Client: What surface of the target, a bacteriocin-protection protein, does this nanobody cover?

The target sequence is MEIGKTIWFKSRKDFRKWLQKNNNRKEYLWLGFYKRHIKKTGILYPEAVEEALCFGWIDGILKRIDDQKHVIRFSPRRPKSVWSPHNINRVKKLIKQKKMRKASRQIIPQPILKKLEK

The starting nanobody is QVQLVETGGGLVQAGGSLRLSCAASGRDSDFMYTAWFRQAPGTEREFVALISLDGYTYYADSVKGRFVISRDNDKNMAYLQMNSLKSEDTAIYYCGAANYSYNGDSTKESRYEYWGQGTQVTVSS

Consultant: CDR3 lies along the target strand from Ile58 to Leu62, reaching toward Arg77 and Asn87. CDR1 and CDR2 cover target Lys35, Arg36, Tyr45 and the helix around His86. Numbering is sequential along each chain, not by an antibody scheme. All structures and binding changes here are a computational model's predictions, not observations.

Client: What does R27K+N103D do?

Consultant: Predicted affinity rises, making this the running best. In CDR3, Asn103 hydrogen-bonds to target Arg77; the similarly sized Asp103 forms a salt bridge there and a hydrogen bond to Ser81. CDR1 position 27 stays peripheral. The charge pairing plausibly helps, though both replacements arrive together and the pose shifts.

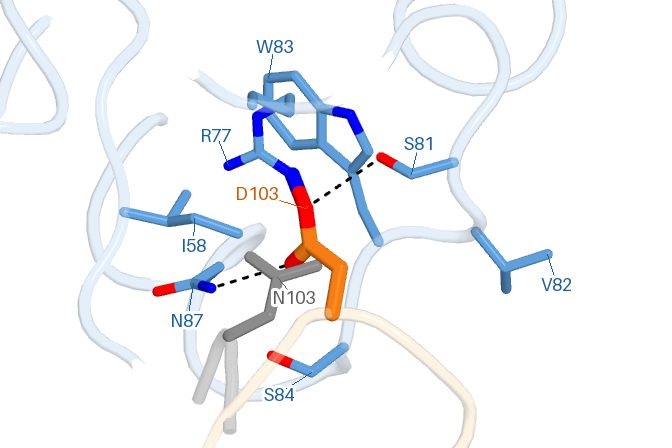
N103D near target Arg77 and Ser81, with the old side chain gray, the new orange and target residues blue. Each close-up shows one of several predicted models, with close polar atoms joined by dashes; the text goes by what most predictions agree on, which may be fewer bonds.

Client: And S52R+Y102M+G104F?

Consultant: It ranks lower. In CDR2, Arg52 reaches further than serine, pairing with target Asp59 but approaching the like-charged Arg90. In CDR3, Met102 loses tyrosine's contact with target Gly60, and Phe104 rests against Val82 without glycine's backbone hydrogen bond. These costs may outweigh the salt bridge.

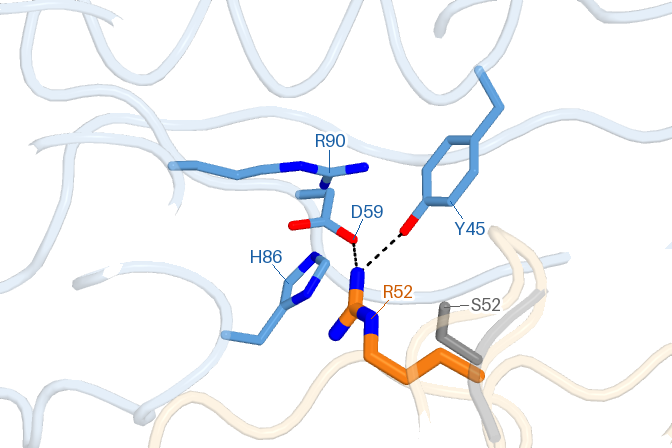
S52R with target Tyr45, Asp59, His86 and Arg90.

Client: How about M32L+Y100R+D105G?

Consultant: This is more likely to bind, by the model, and becomes the running best. Leu32 keeps methionine's contacts with target Tyr45 and Leu62, Arg100 keeps tyrosine's with Ile61, and position 105 remains marginal. Binder Asp103 gains backbone hydrogen bonds to target Ser84 and Asn87, so CDR3 may sit better.

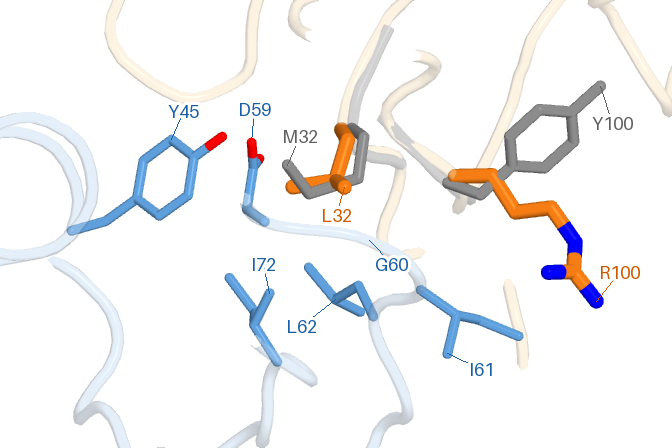
M32L and Y100R with target Tyr45, Ile61 and Leu62.

Client: What about S52R+D103Y?

Consultant: Predicted affinity falls sharply. Arg52 again meets both Asp59 and Arg90 on the target. Tyr103 lies against target Ile58 and Val82 but gives up aspartate's Arg77 salt bridge and bonds to Ser81 and Asn87. A bulky neutral ring seems ill suited to this polar site.

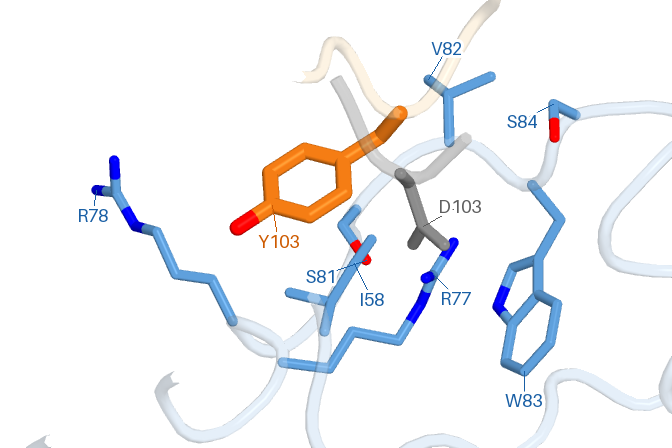
D103Y with target Ile58, Arg77, Ser81 and Val82.

Client: And L53W+G104V?

Consultant: It ranks far lower. Where Leu53 only grazes the target, tryptophan contacts Arg36, Tyr45 and His70. Val104, however, loses glycine's backbone bond to target Ser84, and binder Asp103 loses hydrogen bonds too. The branched valine may distort the loop.

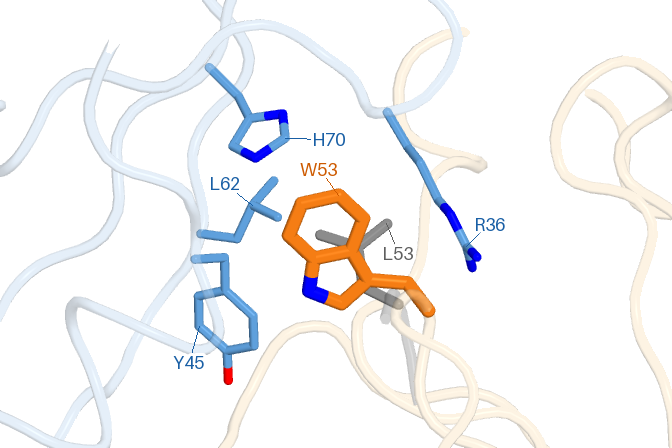
L53W with target Arg36, Tyr45, Leu62 and His70.

Client: What happens with K27R+N99Q?

Consultant: It ranks higher and takes over as the running best. Gln99 keeps asparagine's backbone bond to target Leu62. The restored Arg27 approaches the like-charged target Arg64, while Lys27 has no lasting contact. Neither explains the gain, though binder Tyr33, Leu53 and Asp103 add contacts.

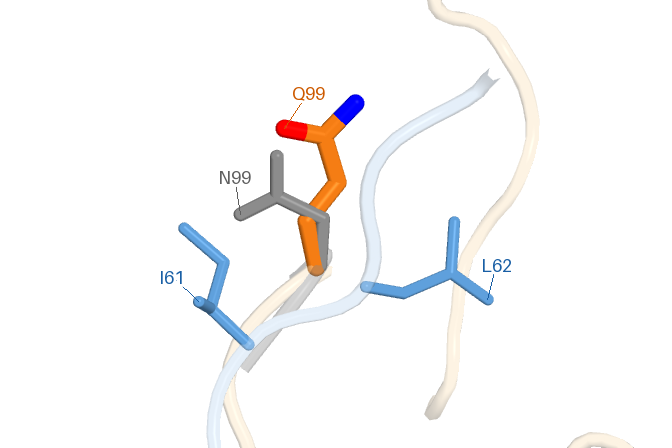
N99Q with target Ile61 and Leu62.

Client: How does L32I+Y56S fare?

Consultant: It is much less likely to bind, by the model. Ile32, branching closer to the backbone, keeps target Leu62 but loses Tyr45. In CDR2, Ser56 trades the ring's contact with target His86 and Asn89 for hydrogen bonds to His86 and Arg90. Those bonds may not repay the lost packing.

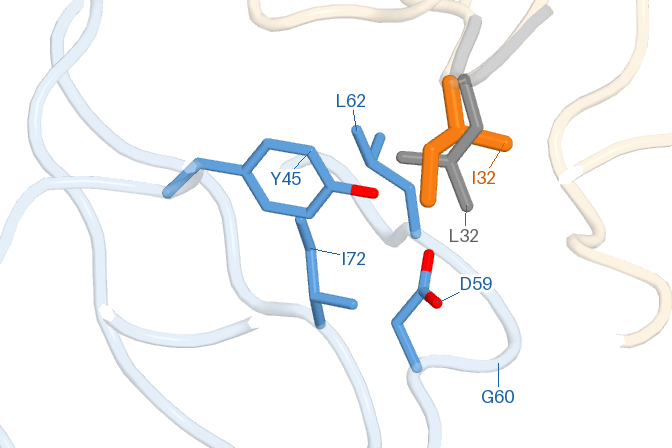
L32I with target Tyr45 and Leu62.

Client: And D28Y+D54I+Y58T?

Consultant: The ranking drops steeply, and the model cannot place the binder reliably. In the running best, Asp28 skims target Arg64, Tyr58 rests on Pro85, and Asp54 touches Tyr45 and Pro46 while pairing with Arg90. Isoleucine cannot make that salt bridge, which is one possible cause.

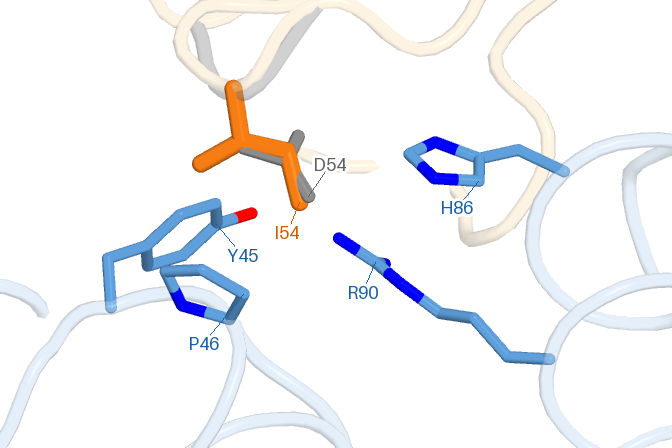
D54I laid onto the earlier design's pose, with target Tyr45, Pro46 and Arg90.

Client: What about L32F+Y58E?

Consultant: Predicted affinity falls. Phe32 keeps leucine's partners and adds target Asp59, Gly60, Ile61 and Ile72, while Glu58 still touches Pro85. Binder Tyr33, Asp54 and Tyr56 each lose a contact, so the larger ring may displace neighboring loops, though the new charge could also matter.

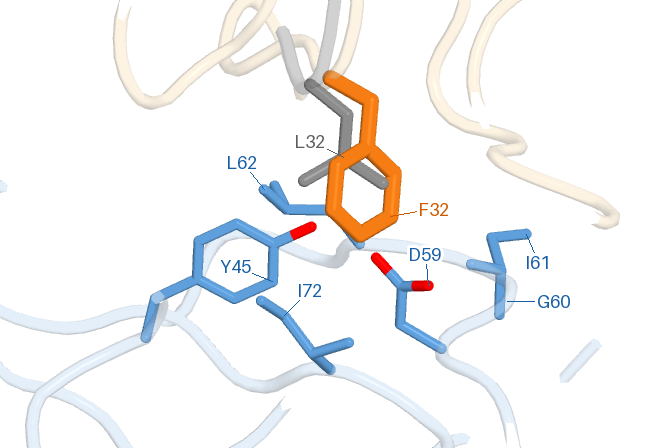
L32F with target Tyr45, Ile72 and the Asp59 to Leu62 strand.

Client: And Y33L+Y58Q?

Consultant: Predicted affinity rises, and this is the new running best. Leu33 gives up tyrosine's hydrogen bond and packing with target His86, and Gln58 only brushes Pro85. Those losses do not explain the gain. The benefit may be indirect, as binder Leu32 adds target Ile61 and binder Asp103 engages Ser84 more closely.

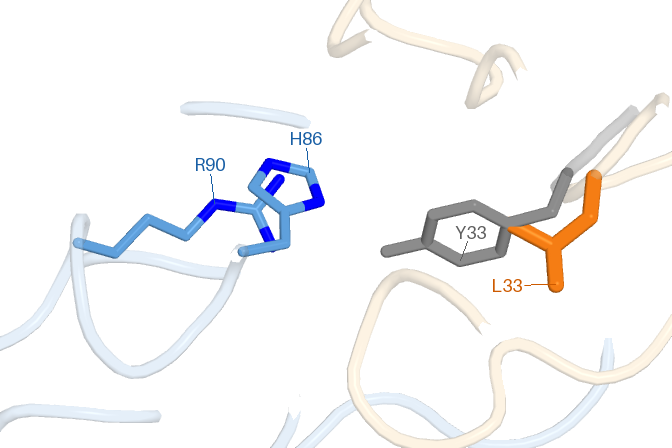
Y33L with target His86 and Arg90.

Client: What does D54N+D103E do?

Consultant: It ranks far lower, with no dependable binding pose. Asn54 removes the charge facing target Arg90. Glu103 keeps its charge but is longer than the aspartate fitted among target Arg77, Ser84 and Asn87. Charge at one site or reach at the other may be critical.

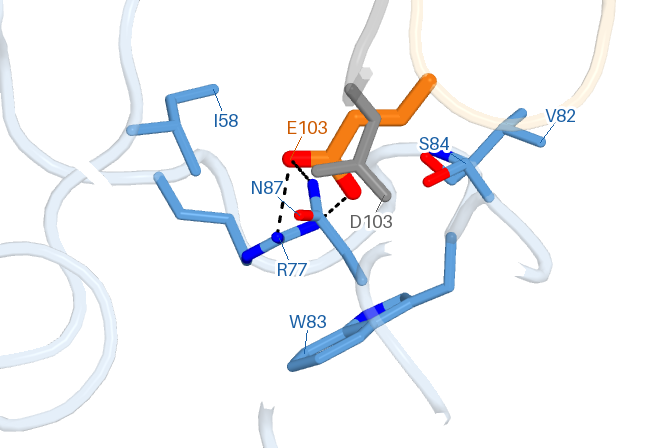
D103E with target Arg77, Trp83, Ser84 and Asn87.

Client: How about S52D+S101Y?

Consultant: By the model, it is far less likely to bind. Asp52 turns a glancing contact with target His86 into a hydrogen bond. Tyr101 keeps the backbone bond to target Gly60 but swaps serine's Asp59 bond for one to Ser84. Binder Asp103 loses backbone bonds, suggesting the ring unsettles CDR3.

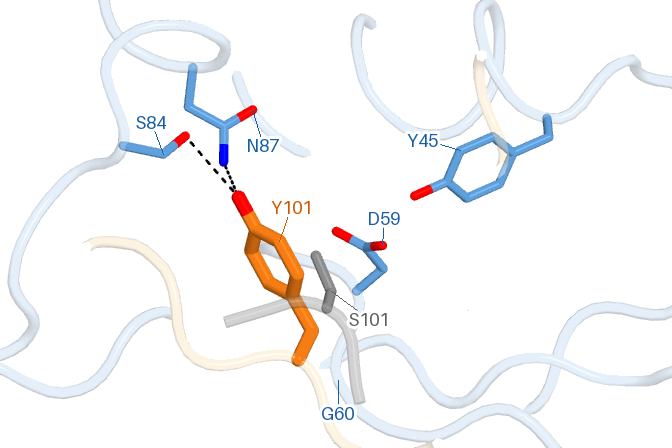
S101Y with target Asp59, Gly60 and Ser84.

Client: And R100N+D103A?

Consultant: Predicted affinity falls a long way. The shorter Asn100 hardly reaches target Ile61, which arginine lies against. Ala103 loses the Arg77 salt bridge and the bonds to target Ser84 and Asn87, and binder Ser101 lets go of Asp59. CDR3 probably loses much of its anchoring.

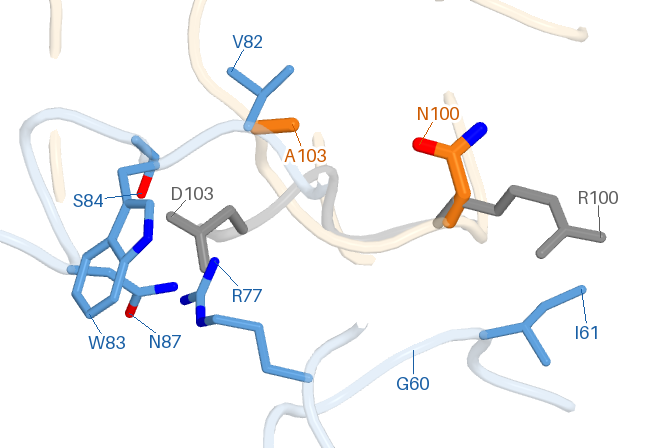
D103A and R100N with target Ile61, Arg77, Ser84 and Asn87.

Client: What about L32K+G104R?

Consultant: It ranks much lower. Lys32 leaves target Tyr45 and Ile61 to bond with Asp59 and Gly60, while binder Ser101 loses both those partners, suggesting competition. Arg104 touches target Val82 but lacks glycine's backbone bond to His86.

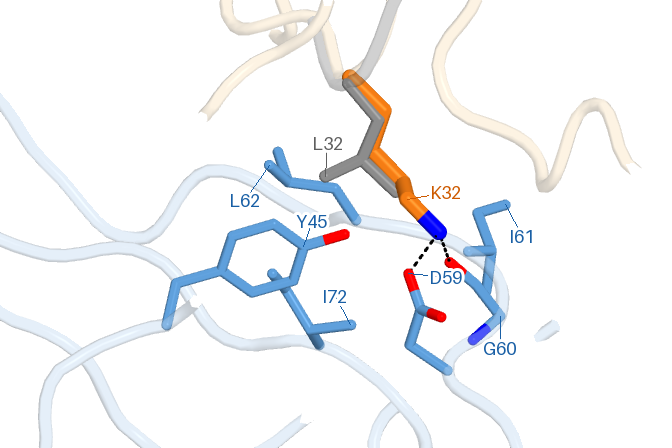
L32K with target Tyr45, Asp59, Gly60 and Leu62.

Client: And D54Y+S101Y+D103R?

Consultant: It is far less likely to bind, by the model, and its placement is uncertain. The replacements remove the side chains that bond to target Arg90, Asp59 and Arg77, respectively. Arg103 would also bring positive charge toward target Arg77, where repulsion seems likely.

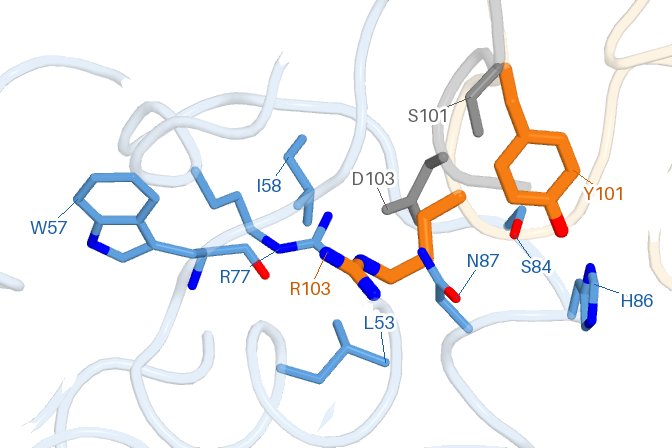
D103R and S101Y laid onto the earlier design's pose, with target Arg77, Ser84 and Asn87.

Client: How does L33G+G105R+S110E fare?

Consultant: Predicted affinity falls steeply, with no trustworthy pose. In the running best, Leu33 and Ser110 have no lasting target contact and Gly105 only grazes target Ser84, so lost contacts explain little. Removing one side chain and adding two charges may alter the loops' shapes.

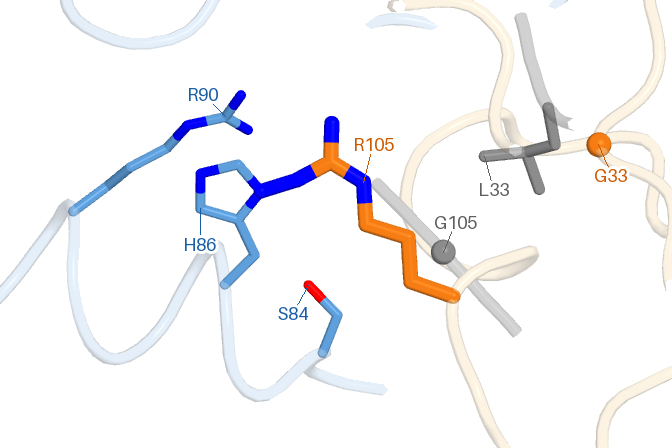
G105R and L33G with target Ser84, His86 and Arg90.

Client: Which design is best overall?

Consultant: The one reached with Y33L+Y58Q. It ranks far higher than the start, has a confidently predicted interface, and carries M32L+Y33L+Y58Q+N99Q+Y100R+N103D+D105G.

Its sequence is QVQLVETGGGLVQAGGSLRLSCAASGRDSDFLLTAWFRQAPGTEREFVALISLDGYTQYADSVKGRFVISRDNDKNMAYLQMNSLKSEDTAIYYCGAAQRSYDGGSTKESRYEYWGQGTQVTVSS

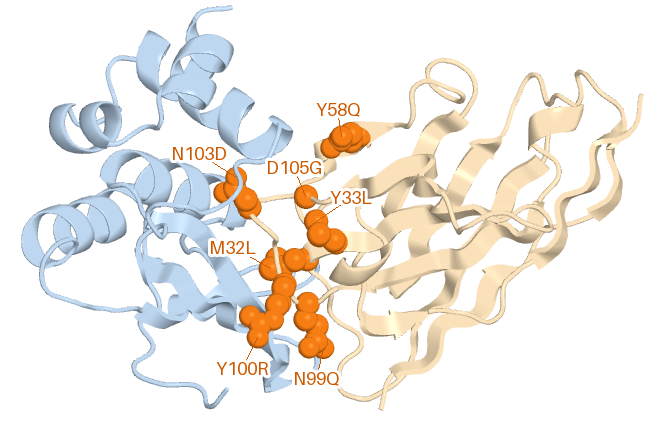
The final complex, target pale blue and binder pale orange, with side chains that differ from the start as orange spheres.

Client: So what does this target want from a binder?

Consultant: The predictions favor a CDR3 whose backbone pairs with target Gly60 and Leu62, with a small serine at 101 bonding to Asp59 and a long side chain at 100 against Ile61. They favor a short acid at binder 103, among target Arg77, Ser84 and Asn87, followed by glycine at 104.

Outside CDR3, they favor leucine at 32 against target Tyr45 and Leu62, aspartate at 54 facing Arg90, and tyrosine at 56 on His86. Binder Asp30 also pairs with target Lys35.

They disfavor losing either aspartate at 54 or 103, adding bulk at 101 or 104, placing arginine at 52, and putting isoleucine, phenylalanine or lysine at 32. Every design combines replacements, so each preference is an inference. New contacts that come at the expense of the existing polar network tend to accompany lower predicted affinity.